The target is an HTH La-type RNA-binding domain-containing protein from Brassica, possibly just one domain of it.

Target sequence: MTVSDFSDIPHLRRLALVSDLSSRIVSQIEYYFSDENLVSDDYLKSLMDNQGWVDVFFIAEFRRIKALTDDIDLILRSMGSSTTVEVQVLRLRKRHGWERWILP

Starting antibody Fv, with heavy (HC) and light (LC) chains each numbered sequentially: VH: QVQLVESGGGVVQPGRSLRLSCAASGFTFSMATMHWVRQAPGKGLEWVALIYVVRGKTYYSDSVKGRFTISRDNSKNTLYLQLKSLRPDDTAVYYCVGTTGSRNADGEDHWGQGTLVTVSS VL: DIQMTQSPSSLSASIGDRVTITCRASRHIYDKLNWYQHKPGRAPKLLIYEASNLYAGVPSRFSGSGSGTDFTFTISSLQPEDFATYYCQQTSGPGVAFGGGTKVDIK

All structures and outcomes here are a model's predictions, and none has been checked by experiment.

Trial 1 combines HC M31Q/T33P with LC Y30I/G93E, and the model finds the result far less likely to bind. In the starting design, HC Met31 rests against the target's Phe58 and Glu61 and hydrogen-bonds through its backbone to Tyr43, while LC Tyr30 lies on target Val39 and Ser40. The variant cannot be placed reliably, so no single mutation can be blamed. The start remains the working design.

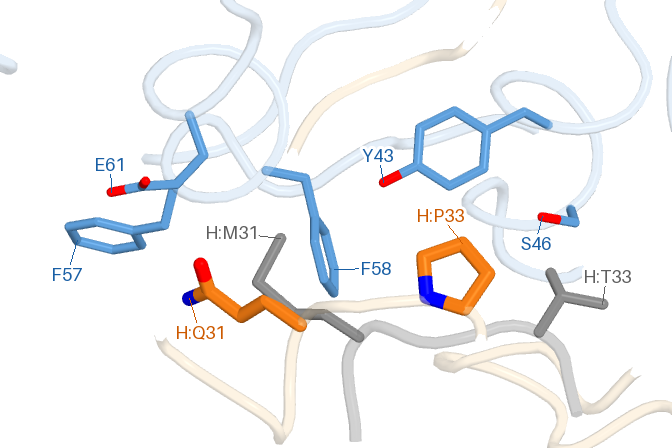
HC M31Q/T33P near target Tyr43, Phe58 and Glu61, with old side chains gray, new ones orange and target residues blue. Each close-up shows one of several predicted models, with close polar atoms joined by dashes; the discussion ignores those that don't recur across predictions.

Trial 2 makes HC K57I, which is more likely to bind, by the model, and becomes the working design. The lysine in CDR-H2 touched target Pro104 and hydrogen-bonded to its backbone. Isoleucine instead leans on target Leu103, a nonpolar pairing that plausibly outweighs the lost bond.

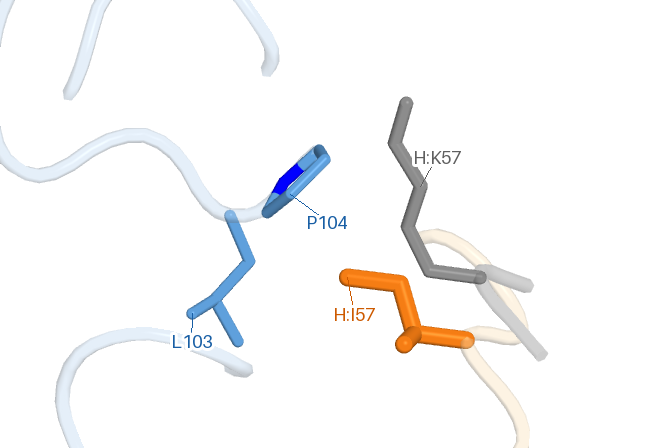
HC K57I beside target Leu103 and Pro104.

With HC R55F and LC D31E/N53L/Y55W, trial 3 is predicted to be less likely to bind and is dropped. HC Arg55 hydrogen-bonded to target Asn50 and the backbone of Leu103. Phenylalanine lies along target Leu47, Met48 and Asp49 but cannot supply those bonds. This is a plausible cause, since LC Trp55 keeps the contact with target Arg63 and the other new residues have no stable partner.

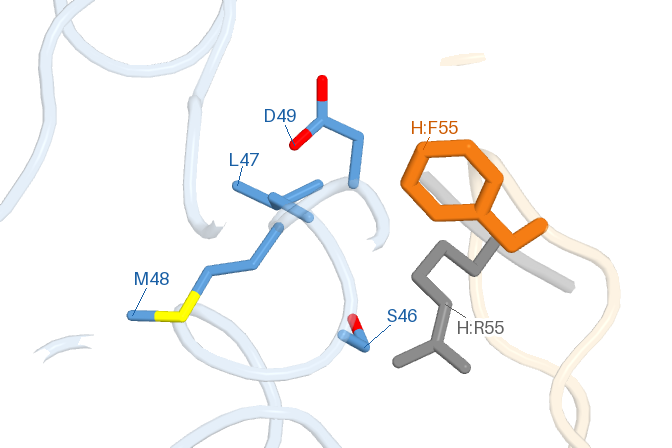
HC R55F with target Ser46, Leu47, Met48 and Asp49, the old binder overlaid on the new pose.

Trial 4 pairs HC Y52E with LC P94Y, and the modelled chance of binding falls sharply. HC Tyr52 covered target Tyr43 and Ser46, whereas glutamate keeps only Ser46 and brings negative charge near target Asp42. LC Tyr94 gains contacts with target Asp42 and Leu103, but the pair is rejected.

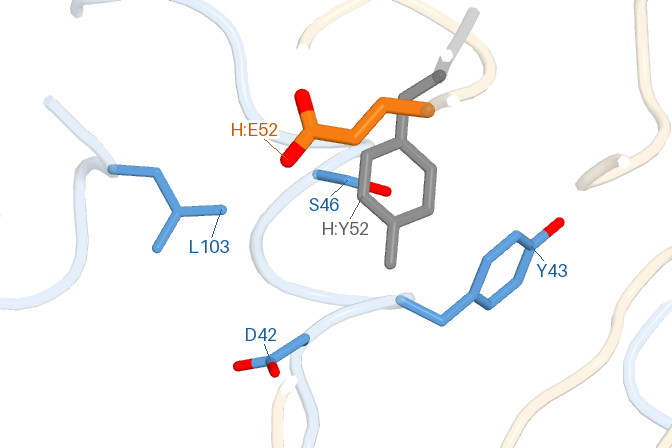
HC Y52E among target Asp42, Tyr43, Ser46 and Leu103.

Trial 5 takes LC P94Y alone, is about as likely to bind by the model, and is not kept. The proline in CDR-L3 only grazed target Asp42, and the tyrosine now meets Pro104. Its neutrality points to HC Y52E as the main problem in trial 4.

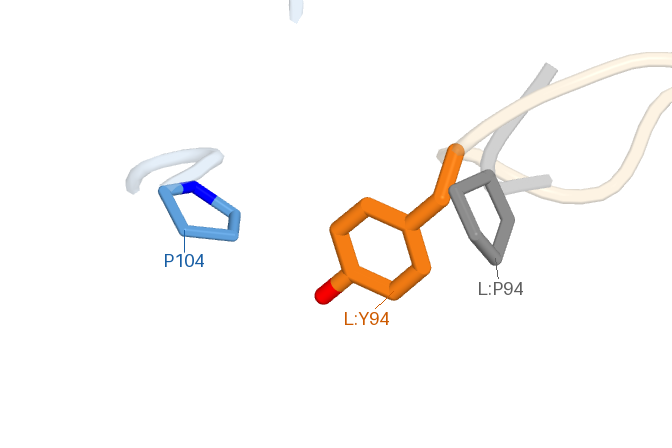
LC P94Y beside target Pro104, the old binder overlaid on the new pose.

In trial 6, HC R55A/G101R and LC Y55T/S92K make binding far less likely in the prediction. Alanine cannot replace the hydrogen bonds of HC Arg55. The set also replaces LC Tyr55, which lay against target Arg63, and LC Ser92, which bonded to the backbone of target Ser40. No dependable pose emerges to separate these effects, and the working design stands.

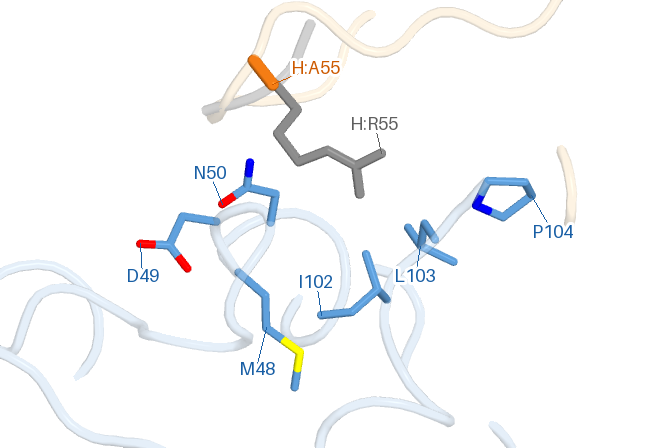
HC R55A near target Asp49, Asn50 and Leu103.

Trial 7 introduces HC Y52D/G101Y/S102L with LC S92V, which the model rates far less likely to bind. HC Gly101 and Ser102 sat by target Phe62, so larger side chains might crowd CDR-H3, while HC position 52 again turns acidic. With no trustworthy pose these remain guesses, and the set is discarded.

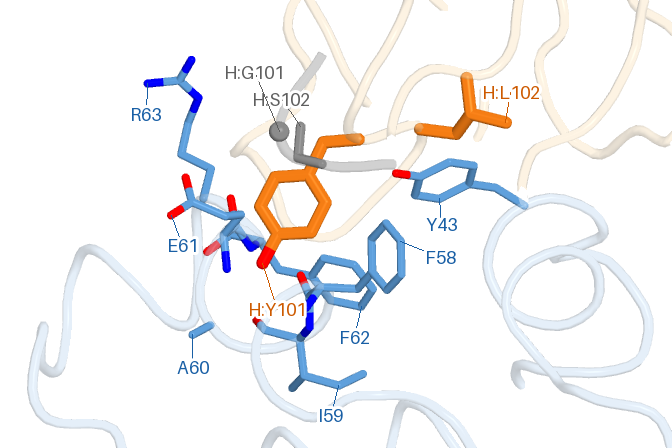
HC G101Y/S102L near target Tyr43, Phe62 and Arg63, the variant overlaid on the earlier pose.

Trial 8, HC R103F, leaves the predicted likelihood of binding about level and is not adopted. The arginine only brushed target Asp41 and Tyr43, while phenylalanine nestles against both, plus Tyr32 and Phe62. Added contact evidently need not bring a gain, and the contacts do not show why.

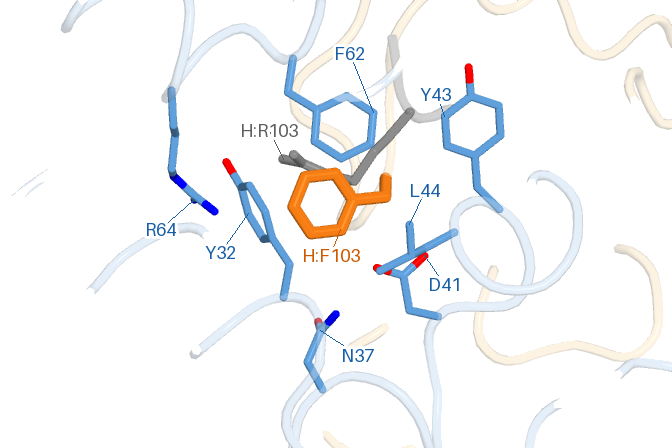
HC R103F among target Tyr32, Asp41, Tyr43 and Phe62.

Trial 9 removes two hydroxyls through HC Y52F and LC Y55F, giving a design the model considers less likely to bind. HC Phe52 keeps target Ser46 but trades Tyr43 for Leu103, and LC Phe55 loses its hold on target Arg63. Either change could be responsible, and both tyrosines stay.

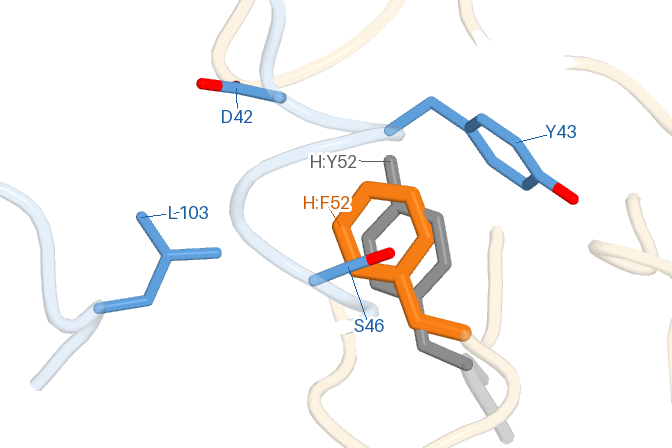
HC Y52F with target Tyr43, Ser46 and Leu103.

For trial 10, HC Y52R/R55K/R103F with LC G95Y, predicted binding becomes much less likely, and nothing is carried forward. Lysine retains the charge of HC Arg55 but lacks its branched tip, which can bridge separate hydrogen-bond partners. HC R103F was neutral alone, so suspicion falls on the other mutations, though the pose is too uncertain to choose among them.

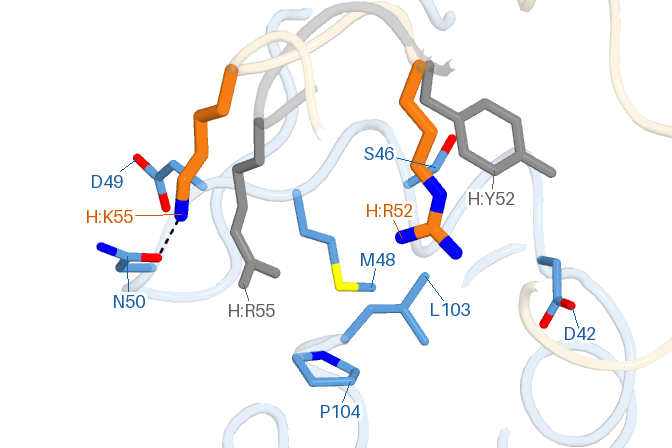
HC Y52R/R55K near target Ser46, Asp49, Asn50 and Leu103.

Trial 11 brings HC V53P/A105V, is far more likely to bind according to the model, and becomes the working design. HC Ala105 had no lasting contact, but valine reaches target Tyr43 and Phe62, whose rings suit a compact nonpolar partner. Neighboring HC Asn104 gains packing and a backbone hydrogen bond with target Tyr32. HC Val53 only skimmed target Phe58, whereas proline settles on Leu47 and may stiffen CDR-H2. The credit belongs to the pair.

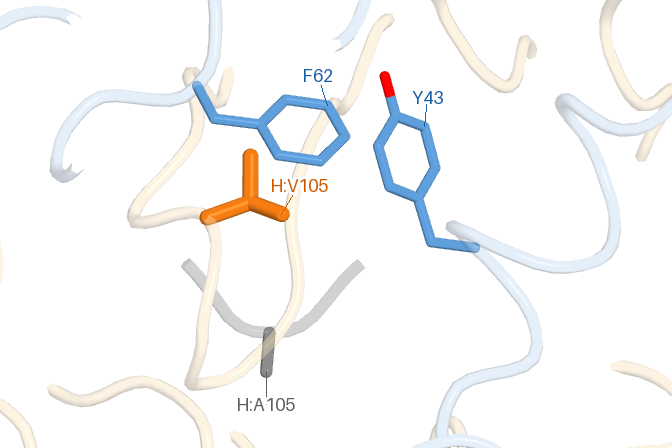
HC A105V with target Tyr43 and Phe62, the old binder overlaid on the new pose.

In trial 12, HC S30H/V54I/R55G with LC S92D sharply lowers the computed likelihood of binding and is set aside. HC Ile54 adds target Phe58 to its Leu47 contact, but HC Gly55 gives up everything arginine did at target Asp49, Asn50 and Leu103. That seems the likeliest cause, although hydrogen bonds from CDR-H3 to target Asp41 and Tyr32 also vanish.

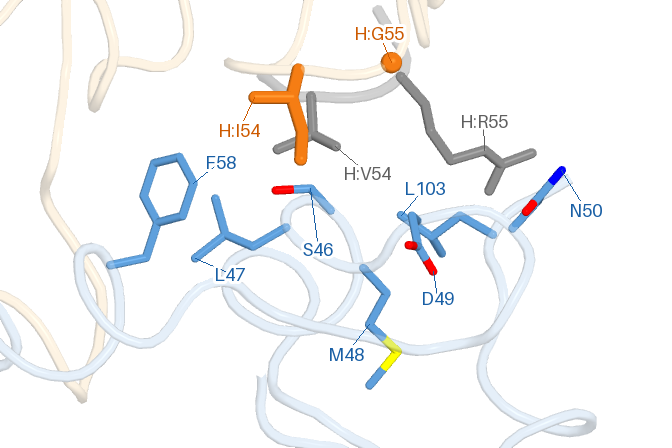
HC V54I/R55G near target Leu47, Asp49, Asn50, Phe58 and Leu103.

Trial 13 joins HC R55D to LC Y30W, and the model judges binding far less likely. HC Asp55 loses the arginine's hydrogen bonds and sits against target Asp49, where like charges probably repel. LC Tyr30 had only slight contact with target Val39 to lose, so the aspartate is the stronger suspect. Neither mutation is kept.

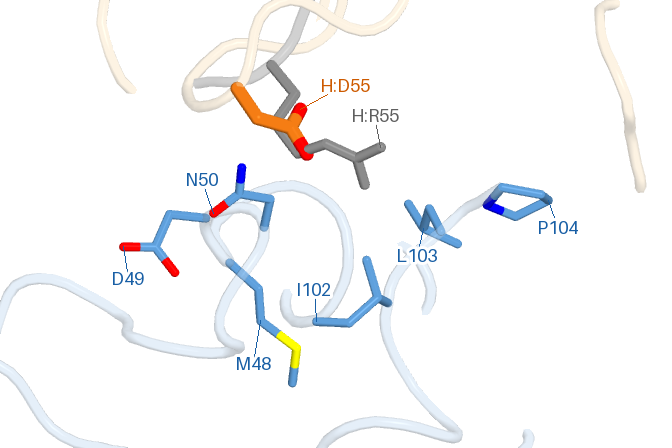
HC R55D near target Asp49, Asn50 and Leu103.

Trial 14 makes HC M31A/G101T and LC Y30G/G93Y, producing a new working design that is more likely to bind by the model. LC Gly93 hardly reached target Asp42. Tyrosine there lies across target Asp42, Leu103 and Pro104, bonding to Asp42 through its own backbone and also to the backbone of Pro104. HC Ala31 sheds target Glu61 and Phe62 but keeps Phe58 and the backbone bond to Tyr43. HC Thr101 and LC Gly30 make no persistent contact, so the tyrosine is the likeliest contributor, though it is not tested alone.

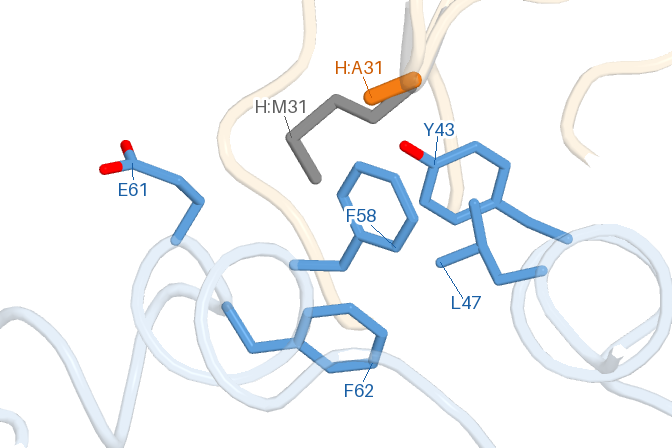
HC M31A with target Tyr43, Phe58, Glu61 and Phe62.

Trial 15 applies HC T100Y/S102D/D106E and LC K32L, and is less likely to bind in the model's view. HC Tyr100 loses most of the threonine's contact with target Tyr43, and HC Asp102 places negative charge near target Asp41. HC Glu106 loses the salt bridge to target Arg63, and LC Leu32 cannot make the lysine's bond to the backbone of target Ser40. Any of these might contribute, and the set is dropped.

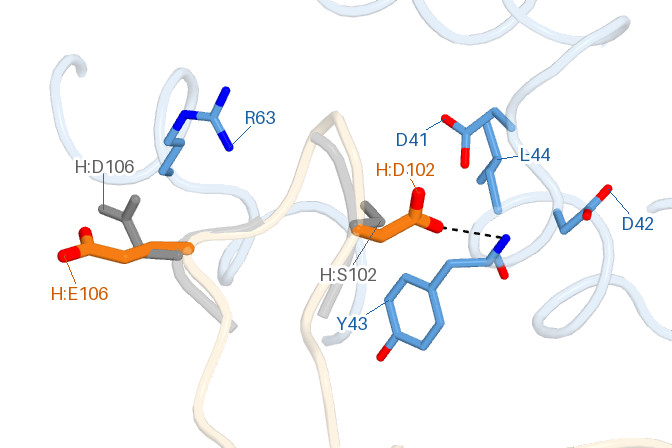
HC S102D/D106E near target Asp41, Tyr43 and Arg63.

With HC D106G and LC S92E, trial 16 shows little change in the predicted chance of binding and is not retained. The salt bridge to target Arg63 disappears and LC Glu92 approaches the like-charged target Asp42, while HC Arg103 gains hydrogen bonds to target Asn37. These may offset the losses, or the bridge may matter little.

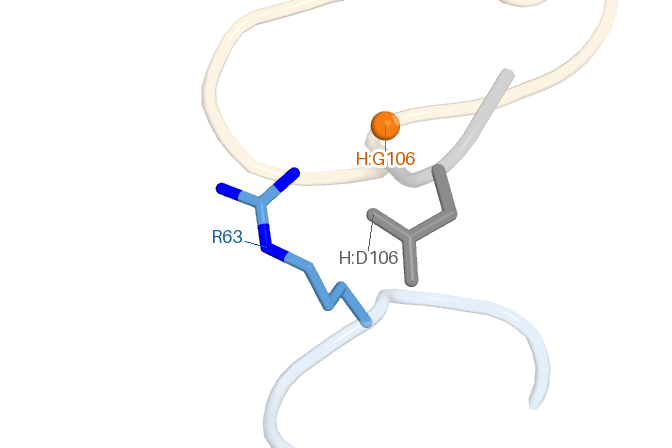
HC D106G beside target Arg63.

Trial 17, HC S30R/A31M/Y52K/V105A, comes out about equally likely to bind by the model, leaving the working design unchanged. HC Arg30 forms a salt bridge with target Asp55, HC Met31 regains target Glu61, and HC Lys52 lies on target Ser46 and Leu103, where tyrosine had become marginal. Conversely, HC Ala105 loses target Tyr43 and Arg63, and LC Tyr93 loses its hydrogen bonds. Gains and losses may cancel.

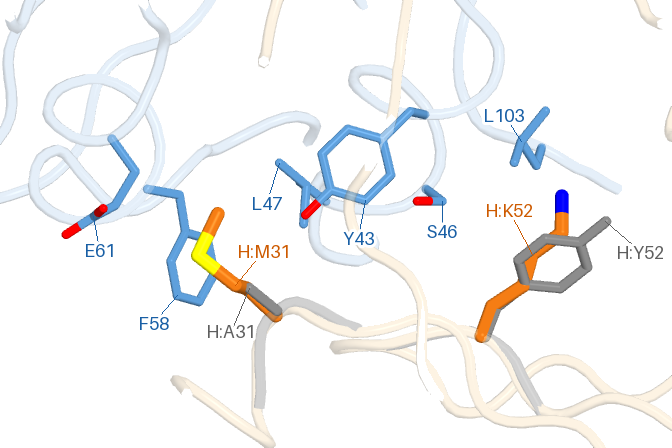
HC A31M/Y52K near target Ser46, Phe58, Glu61 and Leu103.

The best design overall comes from trial 14 and carries HC M31A/V53P/K57I/G101T/A105V and LC Y30G/G93Y. Its modelled interface is confident, and it is predicted to be far more likely to bind than the start.

Final sequence: VH: QVQLVESGGGVVQPGRSLRLSCAASGFTFSAATMHWVRQAPGKGLEWVALIYPVRGITYYSDSVKGRFTISRDNSKNTLYLQLKSLRPDDTAVYYCVGTTTSRNVDGEDHWGQGTLVTVSS VL: DIQMTQSPSSLSASIGDRVTITCRASRHIGDKLNWYQHKPGRAPKLLIYEASNLYAGVPSRFSGSGSGTDFTFTISSLQPEDFATYYCQQTSYPGVAFGGGTKVDIK

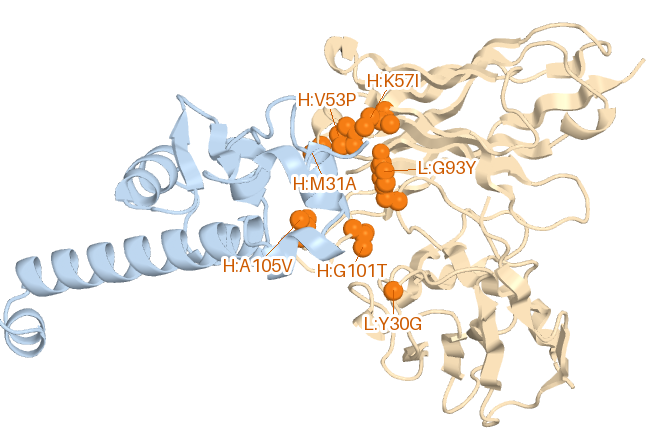
The final complex, with the target pale blue, the binder pale orange and side chains that differ from the start as orange spheres.

For this target, the predictions favor compact nonpolar side chains against its exposed hydrophobic residues: HC Pro53 and Val54 on Leu47, and HC Val105 on Tyr43 and Phe62. HC position 31 accepts alanine or methionine, both of which keep the backbone bond to target Tyr43. They also favor tyrosine at LC position 93, spanning target Asp42, Leu103 and Pro104. HC Ile57 helps when introduced, although its contact later fades.

Among polar residues, the clearest preference is for HC Arg55, bonded to target Asn50 and the Leu103 backbone. Every variant replacing it fares worse, though always alongside other mutations. HC Asn104 adds hydrogen bonds to target Asn37, Asp41 and Arg63, and LC Lys32 bonds to target Ser40, while the HC Asp106 salt bridge appears dispensable.

The predictions discourage acidic residues at HC positions 52, 55 and 102, near the target's own aspartates, although LC Glu92 is tolerated in one combination. They also give no reward for extra aromatic bulk alone at HC position 103 or LC position 94.